The starting design is an antibody Fv that sits across helices, strands and loops of a bacterial DUF3303 domain-containing protein.

Target: MKYMIIERYRPGRVKEIYERFDAKGRMMPEGVKYIGSWINTDVTVCYQLMESDSEEKLQEWIRCWSDLVDFEIVPVISSATARGKVFTK

Starting design: VH: EVKLVESGGGLVQPGGSLRLACATSGFTLSFEFISWVRQPPGKALEWLGFIFDNGNGITTEYSASVKGRFTISRDNSQSSLYLQMNTLRAEDSATYYCARMKGYIAGILAYWGQGTLVTVSA VL: DIVMTQSPSSLAVSAGEKVTMNCKSSQSLYLSGTKLNYLAWYQQKPGQSPKLLIYWASTRDSGVPDRFTGSGSGTDFALTISSVQAEDLAVYYCKQYYSGITFGGGTKLEIK

Co-folded model of the target and the binder:
């Protein structure tokens, strides 16, 4: 399943976030895939598309960053799939 | 059900030490952001610090009021956290709570224990 | 450190009345990039542990009655109870989580 992860960098922590990223990468556990990410121009919110078969595995990844980042997990589908849902039922 | 239970409070003399425990259940402790908060009788809440373990390392942070005197630790095999309090002073007399974050927002304390009372008195 | 000041320190009202209590921070709790205010409200009934009511200044936690409304932005915040009930007897604390964690001094609500 695909998830849009909304990552809100805690105030004053952005430099520390990039330092950890440079040192350790994303720290993805097995079964979690990074697809892509976009950051707002203030570099305070990241919108990251992820794929995981398990919300538990996604939570394991999130916890690697929870001291620096506040998270919101949004399950998502493609626009084509959404159109299909609206018009078939 | 998420549950936190503090224990180990009691009477202690100034300059003494005391170790509080926070027993946890209904969640996996290894990846949780847990804070200690105290409340002197009839007074406001005061945040003391947190412990966080992401599986690769342990991070702690302390308020200025307790830094250097208090240590937060954890034992995942016992599903417990600890607050080691050293060089205790009269102003450390309070009910001590442990609290767990809401969702994935470390600064929001959503689940609280019932508290344990510490009295520092000559 | 960010200082949180609550007013009034106490108040008493009749059941069914509307009450508003205030919380002021020594610096802004608003972050323009997230468009959020890093403020929460807690209720502490006599003899009980604190209970989360409101986070992000205005978002009610799950199970919190809709008579509780958080408002404000920046340095000035309010908690409003639209029709006070007997079970609302408590001390109410605001808390910032913008930088570290700081609680206000509390507002004690009594029901006449």
């Amino acid at each position: 399943m695909k998830y849009m992860i909304i990552e809100r960098y805690r105030p004053g922590r952005v430099k520390e976030i990039y330092e950890r990223f440079d040192a350790k990468g994303r720290m993805m556990p097995e079964g979690v895939k990074y697809i892509g990410s976009w950051i707002n121009t203030d570099v305070t919110v990241c919108y990251q598309l992820m794929e995981s078969d398990s919300e538990e595995k996604l939570q394991e990844w999130i916890r690697c960053w929870s001291d620096l980042v506040d998270f919101e997990i949004v399950p998502v589908i493609s626009s084509a799939t959404a159109r299909g849902k609206v018009f078939t039922k | 059900e998420v549950k936190l239970v503090e224990s180990g409070g009691g009477l202690v003399q100034p300059g003494g030490s005391l170790r509080l425990a926070c027993a946890t259940s209904g969640f996996t402790l290894s990846f949780e952001f847990i804070s200690w908060v105290r409340q002197p009788p009839g007074k406001a809440l005061e945040w003391l610090g947190f412990i966080f373990d992401n599986g690769n390392g342990i991070t702690t942070e302390y308020s200025a009021s307790v830094k250097g005197r208090f240590t937060i630790s954890r034992d995942n095999s016992q599903s417990s956290l600890y607050l080691q309090m050293n060089t205790l002073r009269a102003e450390d007399s309070a009910t001590y709570y442990c609290a767990r974050m809401k969702g994935y927002i470390a600064g929001i304390l959503a689940y609280w224990g019932q508290g344990t009372l510490v009295t520092v008195s000559a | 450190d960010i200082v949180m000041t609550q007013s009034p320190s106490s108040l008493a009202v009749s059941a069914g009345e509307k009450v508003t209590m205030n919380c002021k921070s020594s610096q802004s709790l608003y972050l323009s990039g997230t468009k959020l205010n890093y403020l929460a409200w807690y209720q502490q009934k006599p003899g009980q542990s604190p209970k989360l009511l409101i986070y992000w200044a205005s978002t009610r936690d799950s199970g919190v009655p809709d008579r509780f409304t958080g408002s404000g932005s920046g340095t000035d915040f309010a908690l409003t109870i639209s029709s006070v009930q007997a079970e609302d007897l408590a001390v109410y604390y605001c808390k910032q989580y913008y930088s570290g964690i700081t609680f206000g001094g509390g507002t004690k609500l009594e029901i006449k």

All structures and binding outcomes here are computed rather than measured. Numbering runs sequentially along each chain, without an antibody scheme. Binder residues carry VH or VL; residues without a chain label are the target's.

VH F31 and VH E32 meet target R63, while VH F33 and VH F52 rest against D67. In CDR-H3, VH Y104 lies among Q59, I62, F71 and I73, and VH I105 touches D70. VL covers R8, P11, N40 and V45. Each mutant is made from, and compared with, the best design so far, called the parent sequence.

## Mutant 1

VH I105L changes a residue resting on target D70, and VL L36M one resting on R8. Computed against the parent sequence, the pair is negative for binding and is dropped. Both contacts persist, and VL adds others with T44 and R10, so the contacts do not explain the loss.

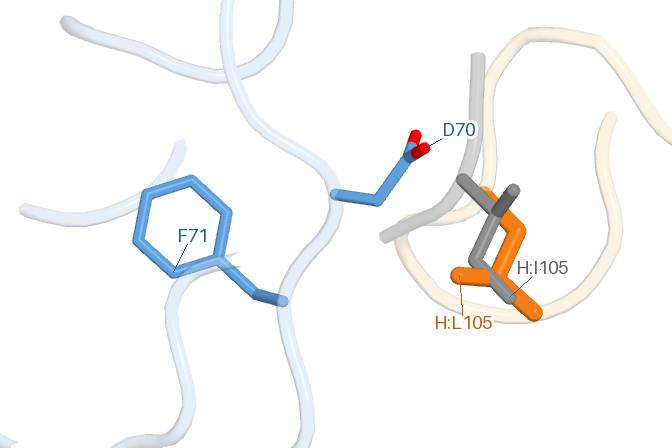
VH I105L beside target D70 and F71, with the old side chain gray, the new one orange and target residues blue. Each close-up shows one of several predicted models, with close polar atoms joined by dashes; a bond that most other predictions lack is treated as absent in the text.

## Mutant 2

VH I105L, next to D70, is paired with VH G107Y, where glycine has no lasting target contact. If these are introduced, binding is predicted to improve, and this becomes the parent sequence. The leucine keeps D70, while VH Y107 lies against R10 and D67 and hydrogen-bonds to the D67 backbone. The tyrosine plausibly fills unused space, although it is not tested alone.

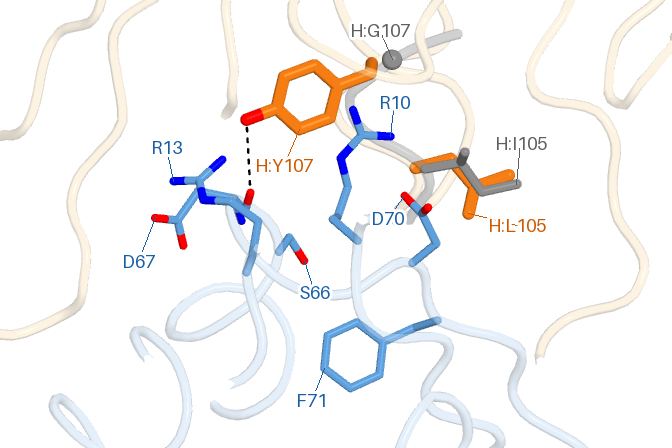
VH G107Y and VH I105L near target R10, D67 and D70.

## Mutant 3

VH L105F enlarges the residue touching D70, and VL Y97K replaces a tyrosine whose backbone hydrogen-bonds to R10. It would seem that these leave predicted affinity lower, so neither is kept. Both contacts survive, but the lysine puts positive charge near R10. Repulsion may contribute, as may VH F33 losing S66 and D67.

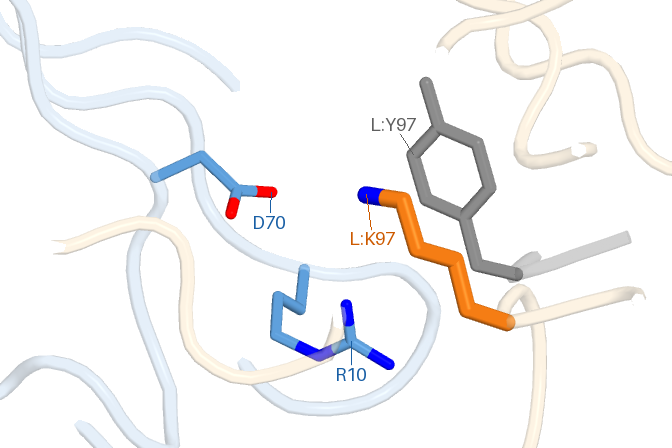
VL Y97K with target R10 and D70.

## Mutant 4

VH Y104N replaces a ring contacting Q59, I62 and I73; VH A106N replaces an alanine grazing S66 and D70. Edited this way, the binder is expected to bind less strongly, and the parent sequence stands. VH N104 still hydrogen-bonds to Q59 and touches I62 and F71, but loses I73, while VH N106 bonds to the S66 backbone. A small amide probably covers the hydrophobic patch less well than tyrosine.

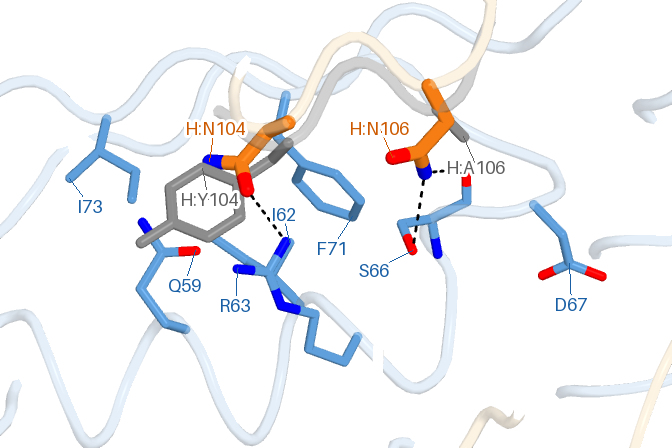
VH Y104N and VH A106N among target Q59, I62, S66, F71 and I73.

## Mutant 5

VH E32D shortens the salt-bridge partner of R63, and VH Y107D replaces the ring against R10 and D67. This variant is modelled as a weaker binder than the parent sequence and is set aside. VH D32 no longer reaches R63. VH D107 forms a salt bridge with R10, apparently too little to offset the lost contacts.

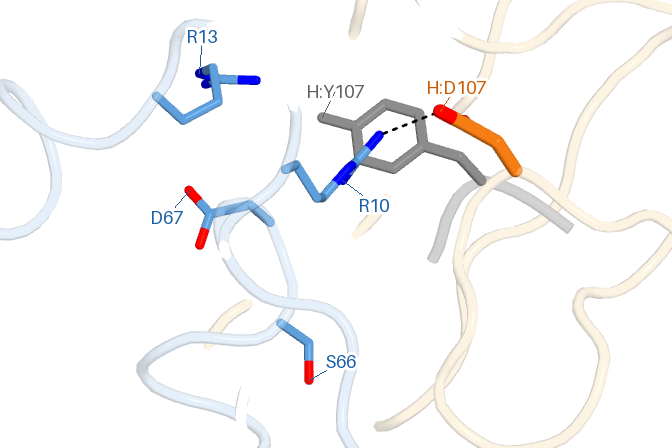
VH Y107D near target R10, R13 and D67.

## Mutant 6

VH F31L removes a ring lying on R63, and VH Y107N the one on R10 and D67. Computed against the parent sequence, the outcome is strongly negative for binding, and both are dropped. The leucine still meets R63, but the asparagine only grazes R10. VL contacts with R10, P11 and D70 also disappear, suggesting that the neighbouring interface loosens.

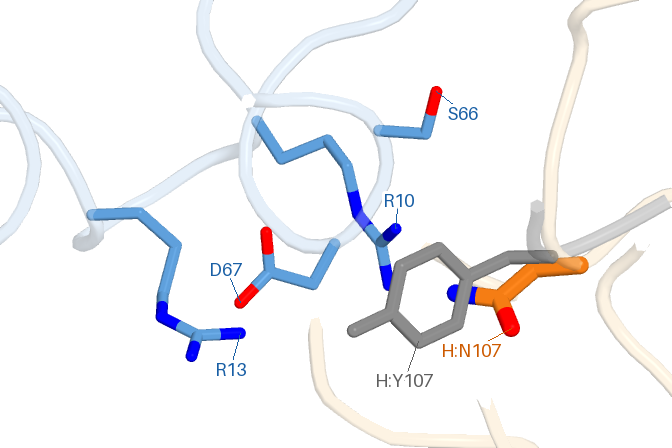
VH Y107N near target R10, S66 and D67.

## Mutant 7

VH A106G trims a residue that brushes S66 and D70, while VH Y107R changes the contact with R10 and D67. If these are introduced, predicted binding weakens greatly, so the parent sequence stays. No reliable bound structure emerges. Positive charge near R10 and a more flexible loop are both possible causes.

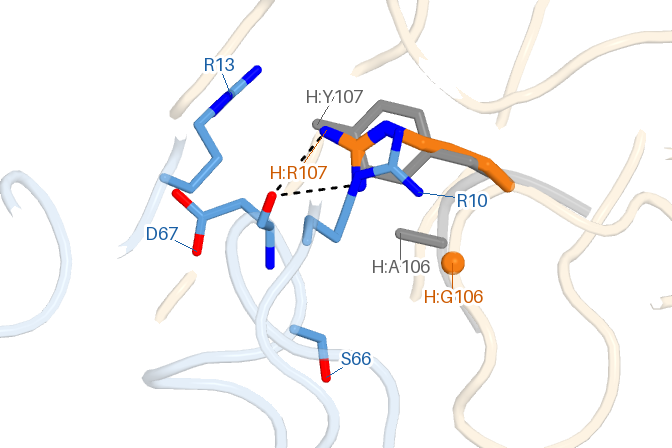
VH Y107R and VH A106G with target R10, R13, S66 and D67.

## Mutant 8

VH Y104F removes the hydroxyl from a residue hydrogen-bonded to Q59; VH Y107E puts an acid in place of the ring on R10 and D67. The pair would seem to leave computed affinity far lower and is discarded. The binder's placement is uncertain, so new contacts cannot be read, and neither mutation can be singled out.

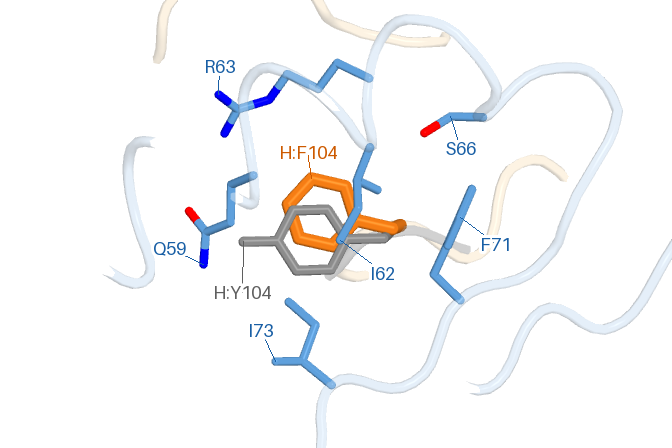
VH Y104F among target Q59, I62, F71 and I73.

## Mutant 9

VL L31P alters a contact with P11, and VL T34H a contact with R8 and V45. So edited, the binder is predicted to bind about as strongly, leaving the parent sequence unchanged. Proline keeps P11, and histidine adds hydrogen bonds with R8, Y9 and T44. Lost hydrogen bonds to Q59 and N40 elsewhere may cancel these gains.

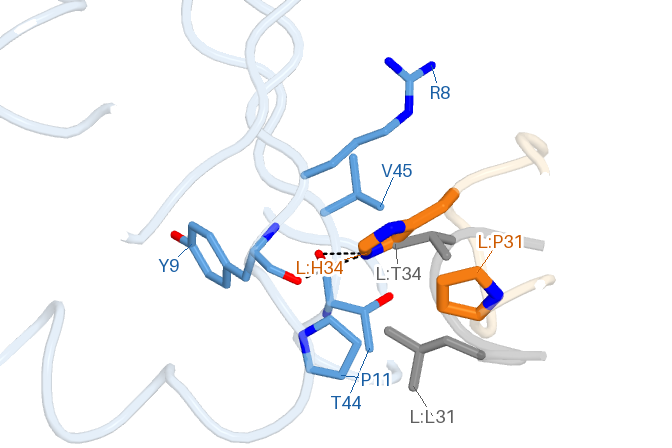
VL T34H and VL L31P with target R8, Y9, P11, T44 and V45.

## Mutant 10

VH Y107E, at the contact with R10 and D67, now accompanies VL G33M, where the glycine backbone hydrogen-bonds to N40. This variant is predicted to be a much weaker binder than the parent sequence and is not kept. Its bound position is unresolved. Losing the ring or crowding the glycine site could each be responsible.

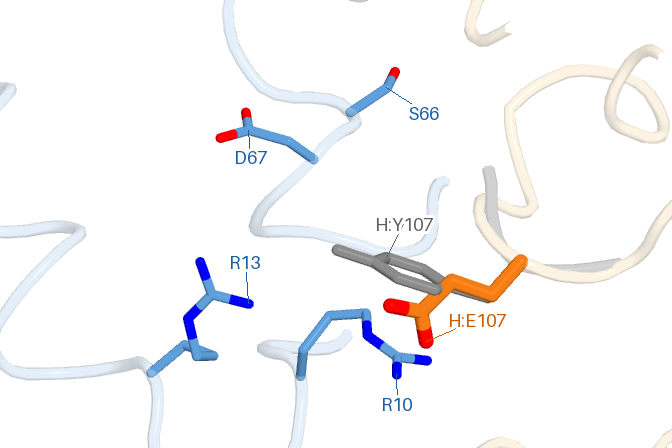
VH Y107E near target R10 and D67, with the mutant laid onto the earlier design's pose.

## Mutant 11

VH L105F changes the residue on D70, and VL T34K the threonine on R8 and V45. Computed against the parent sequence, these are strongly negative for binding and are dropped. Phenylalanine only skims D70 and F71. Lysine gains a salt bridge with E72 but lies against positive R8. Repulsion and looser packing may outweigh that bridge.

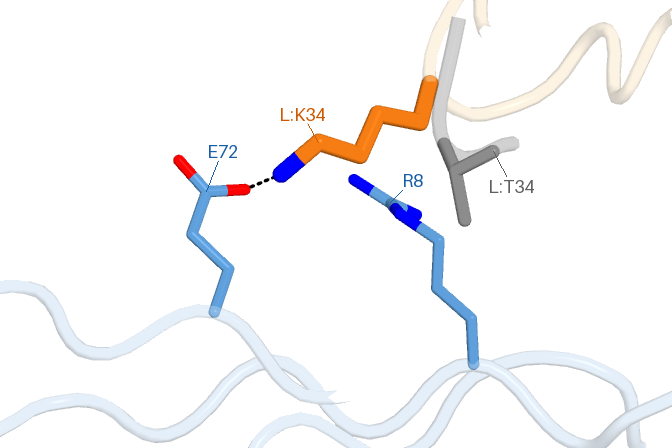
VL T34K with target R8 and E72, with the old binder laid onto the new pose.

## Mutant 12

VH Y107N replaces the ring on R10 and D67, and VL G100Q enlarges a glycine in faint contact with R10. If both are introduced, binding is expected to weaken sharply; the parent sequence holds. There is no dependable structure to inspect, but the result resembles mutant 6, hinting at the shared loss of tyrosine.

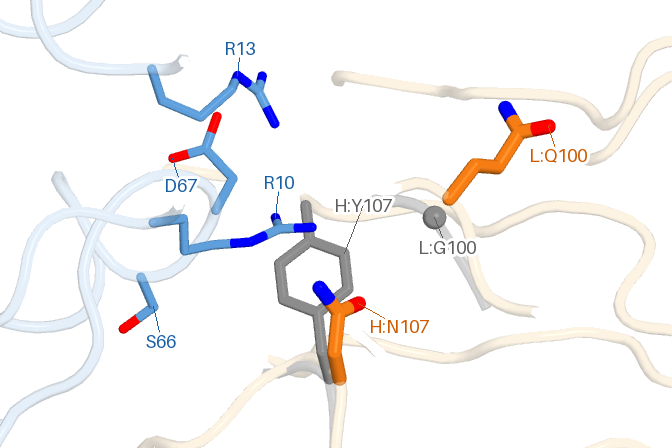
VH Y107N and VL G100Q near target R10, R13 and D67.

## Mutant 13

VH Y107P changes the same contact with R10 and D67, while VL Y38R replaces a ring resting on P11. It would seem that these leave modelled affinity far lower, and neither carries forward. The complex cannot be placed with confidence. Proline may distort CDR-H3, and arginine may be unwelcome near R10.

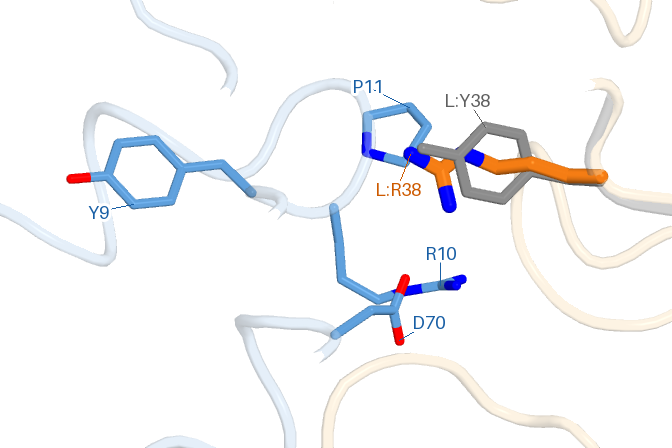
VL Y38R near target R10, P11 and D70, with the mutant laid onto the earlier design's pose.

## Mutant 14

VH F52H replaces a ring against D67; VH N54R replaces a residue that now only brushes R20, K24, M27 and C64. With these mutations the binder is predicted to bind more strongly, and it becomes the parent sequence. VH H52 rests on R63 and hydrogen-bonds to its backbone and to S66, while VH T59 gains a bond to D67. VH R54 touches R20 despite the positive charges of R20 and K24. The new hydrogen bonds may outweigh that repulsion, though the two mutations are not separated.

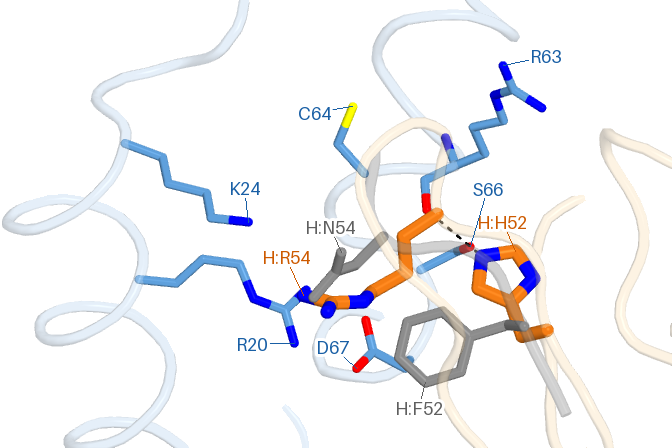
VH N54R and VH F52H with target R20, K24, R63, S66 and D67.

## Mutant 15

VH F33H alters a ring lying on S66 and D67, and VL G33Y a glycine whose backbone now bonds to N40 and T44. This variant is computed to be a far weaker binder than the parent sequence and is discarded. No trustworthy pose results. As in mutant 10, a bulky side chain may not fit the glycine site, but both cases include another mutation.

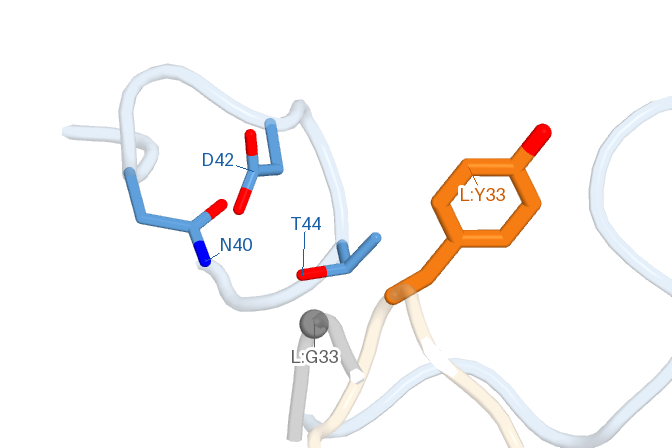
VL G33Y beside target N40, D42 and T44.

## Mutant 16

VH D53Y replaces an aspartate now salt-bridged to R63, and VL Y97R changes a residue bonded through its backbone to R10. Computed against the parent sequence, the outcome is strongly negative for binding, so both are dropped. VH Y53 scarcely reaches R63, and neighbouring hydrogen bonds to R63 vanish. VL R97 keeps its backbone bond and pairs with D70, but sits near positive R10. Both sites plausibly contribute.

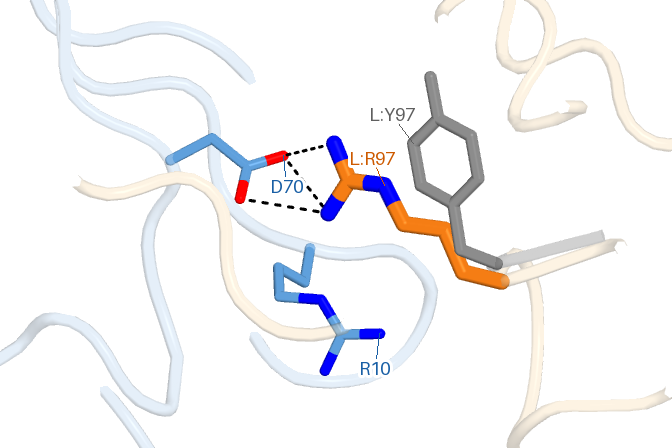
VL Y97R with target R10 and D70.

## Mutant 17

VH F33L shrinks the residue on S66 and D67, and VL T34S the one on R8 and V45. If these are introduced, predicted binding stays about the same, and the parent sequence is retained. Leucine only grazes D67, and serine T44 and V45. The original packing seems dispensable, or small shifts nearby compensate.

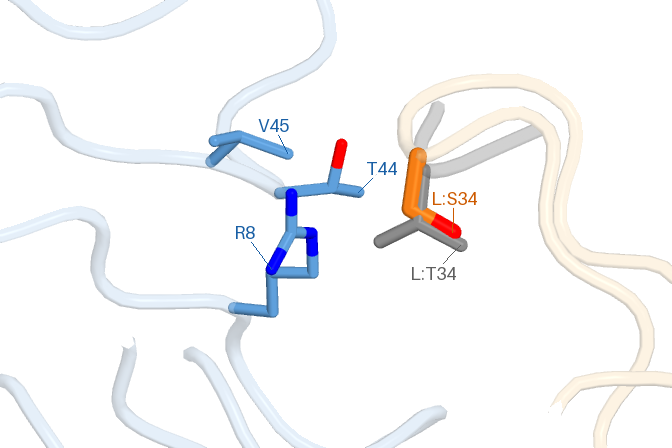
VL T34S with target R8, T44 and V45.

## Mutant 18

VH S30R replaces a serine whose backbone bonds to R63; VH E32Y replaces a glutamate that by now has no stable target contact. These would seem to leave predicted affinity higher, and both are kept. VH R30 forms salt bridges with E56 and E60 while lying against R63, and VH Y32 hydrogen-bonds to Q59. Together they probably suit this helix well enough to offset the like charge of R63.

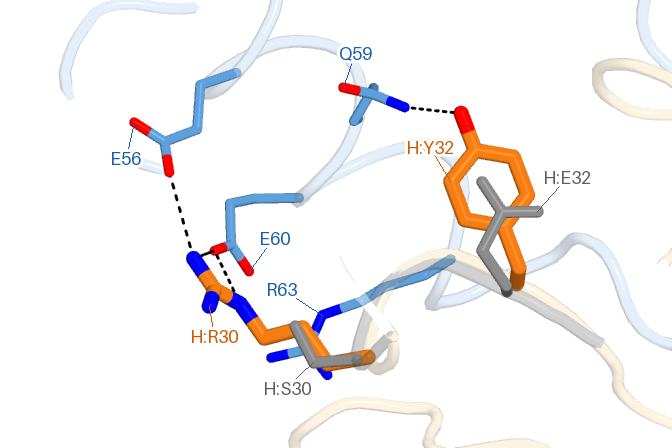
VH S30R and VH E32Y with target E56, Q59, E60 and R63.

## The resulting design

Mutant 18 is the best overall, with a confidently modelled interface and predicted binding far better than at the start. It carries VH S30R, VH E32Y, VH F52H, VH N54R, VH I105L and VH G107Y, with VL unchanged.

Final design: VH: EVKLVESGGGLVQPGGSLRLACATSGFTLRFYFISWVRQPPGKALEWLGFIHDRGNGITTEYSASVKGRFTISRDNSQSSLYLQMNTLRAEDSATYYCARMKGYLAYILAYWGQGTLVTVSA VL: DIVMTQSPSSLAVSAGEKVTMNCKSSQSLYLSGTKLNYLAWYQQKPGQSPKLLIYWASTRDSGVPDRFTGSGSGTDFALTISSVQAEDLAVYYCKQYYSGITFGGGTKLEIK

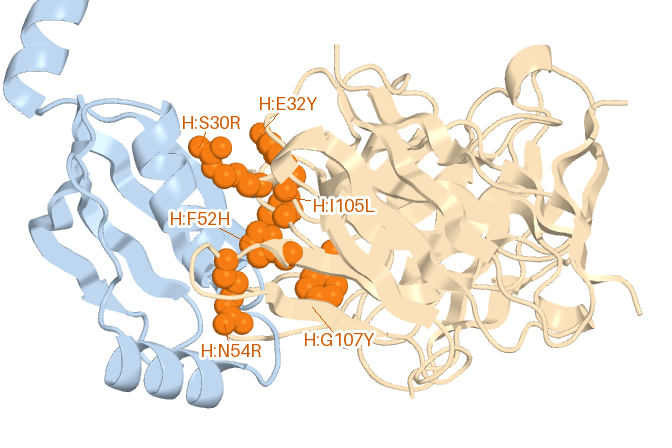
The whole final complex, with the target pale blue, the binder pale orange and side chains that differ from the start as orange spheres.

## What the target wants

In CDR-H3, the predictions favor tyrosine at VH 104 against I62, F71 and I73, an aliphatic residue at VH 105 beside D70, and tyrosine at VH 107 against R10. Every mutant replacing VH Y107 lowers predicted binding, though each carries a second mutation.

Along the stretch from E56 to D67, they favor complementary polar groups: VH R30 for E56 and E60, VH Y32 for Q59, VH H52 for R63 and S66, and VH D53 for R63, with VH F31 packed alongside. These preferences are inferred from paired mutations.

In VL, they favor keeping VL G33 small and the rings of VL Y38 and VL Y98 on P11, the latter untested. VL 31, VL 34 and VH 33 tolerate some variation. The predictions argue against positive side chains near R8 and R10, even when these gain a salt bridge elsewhere, whereas arginines near R20 and R63 are accommodated.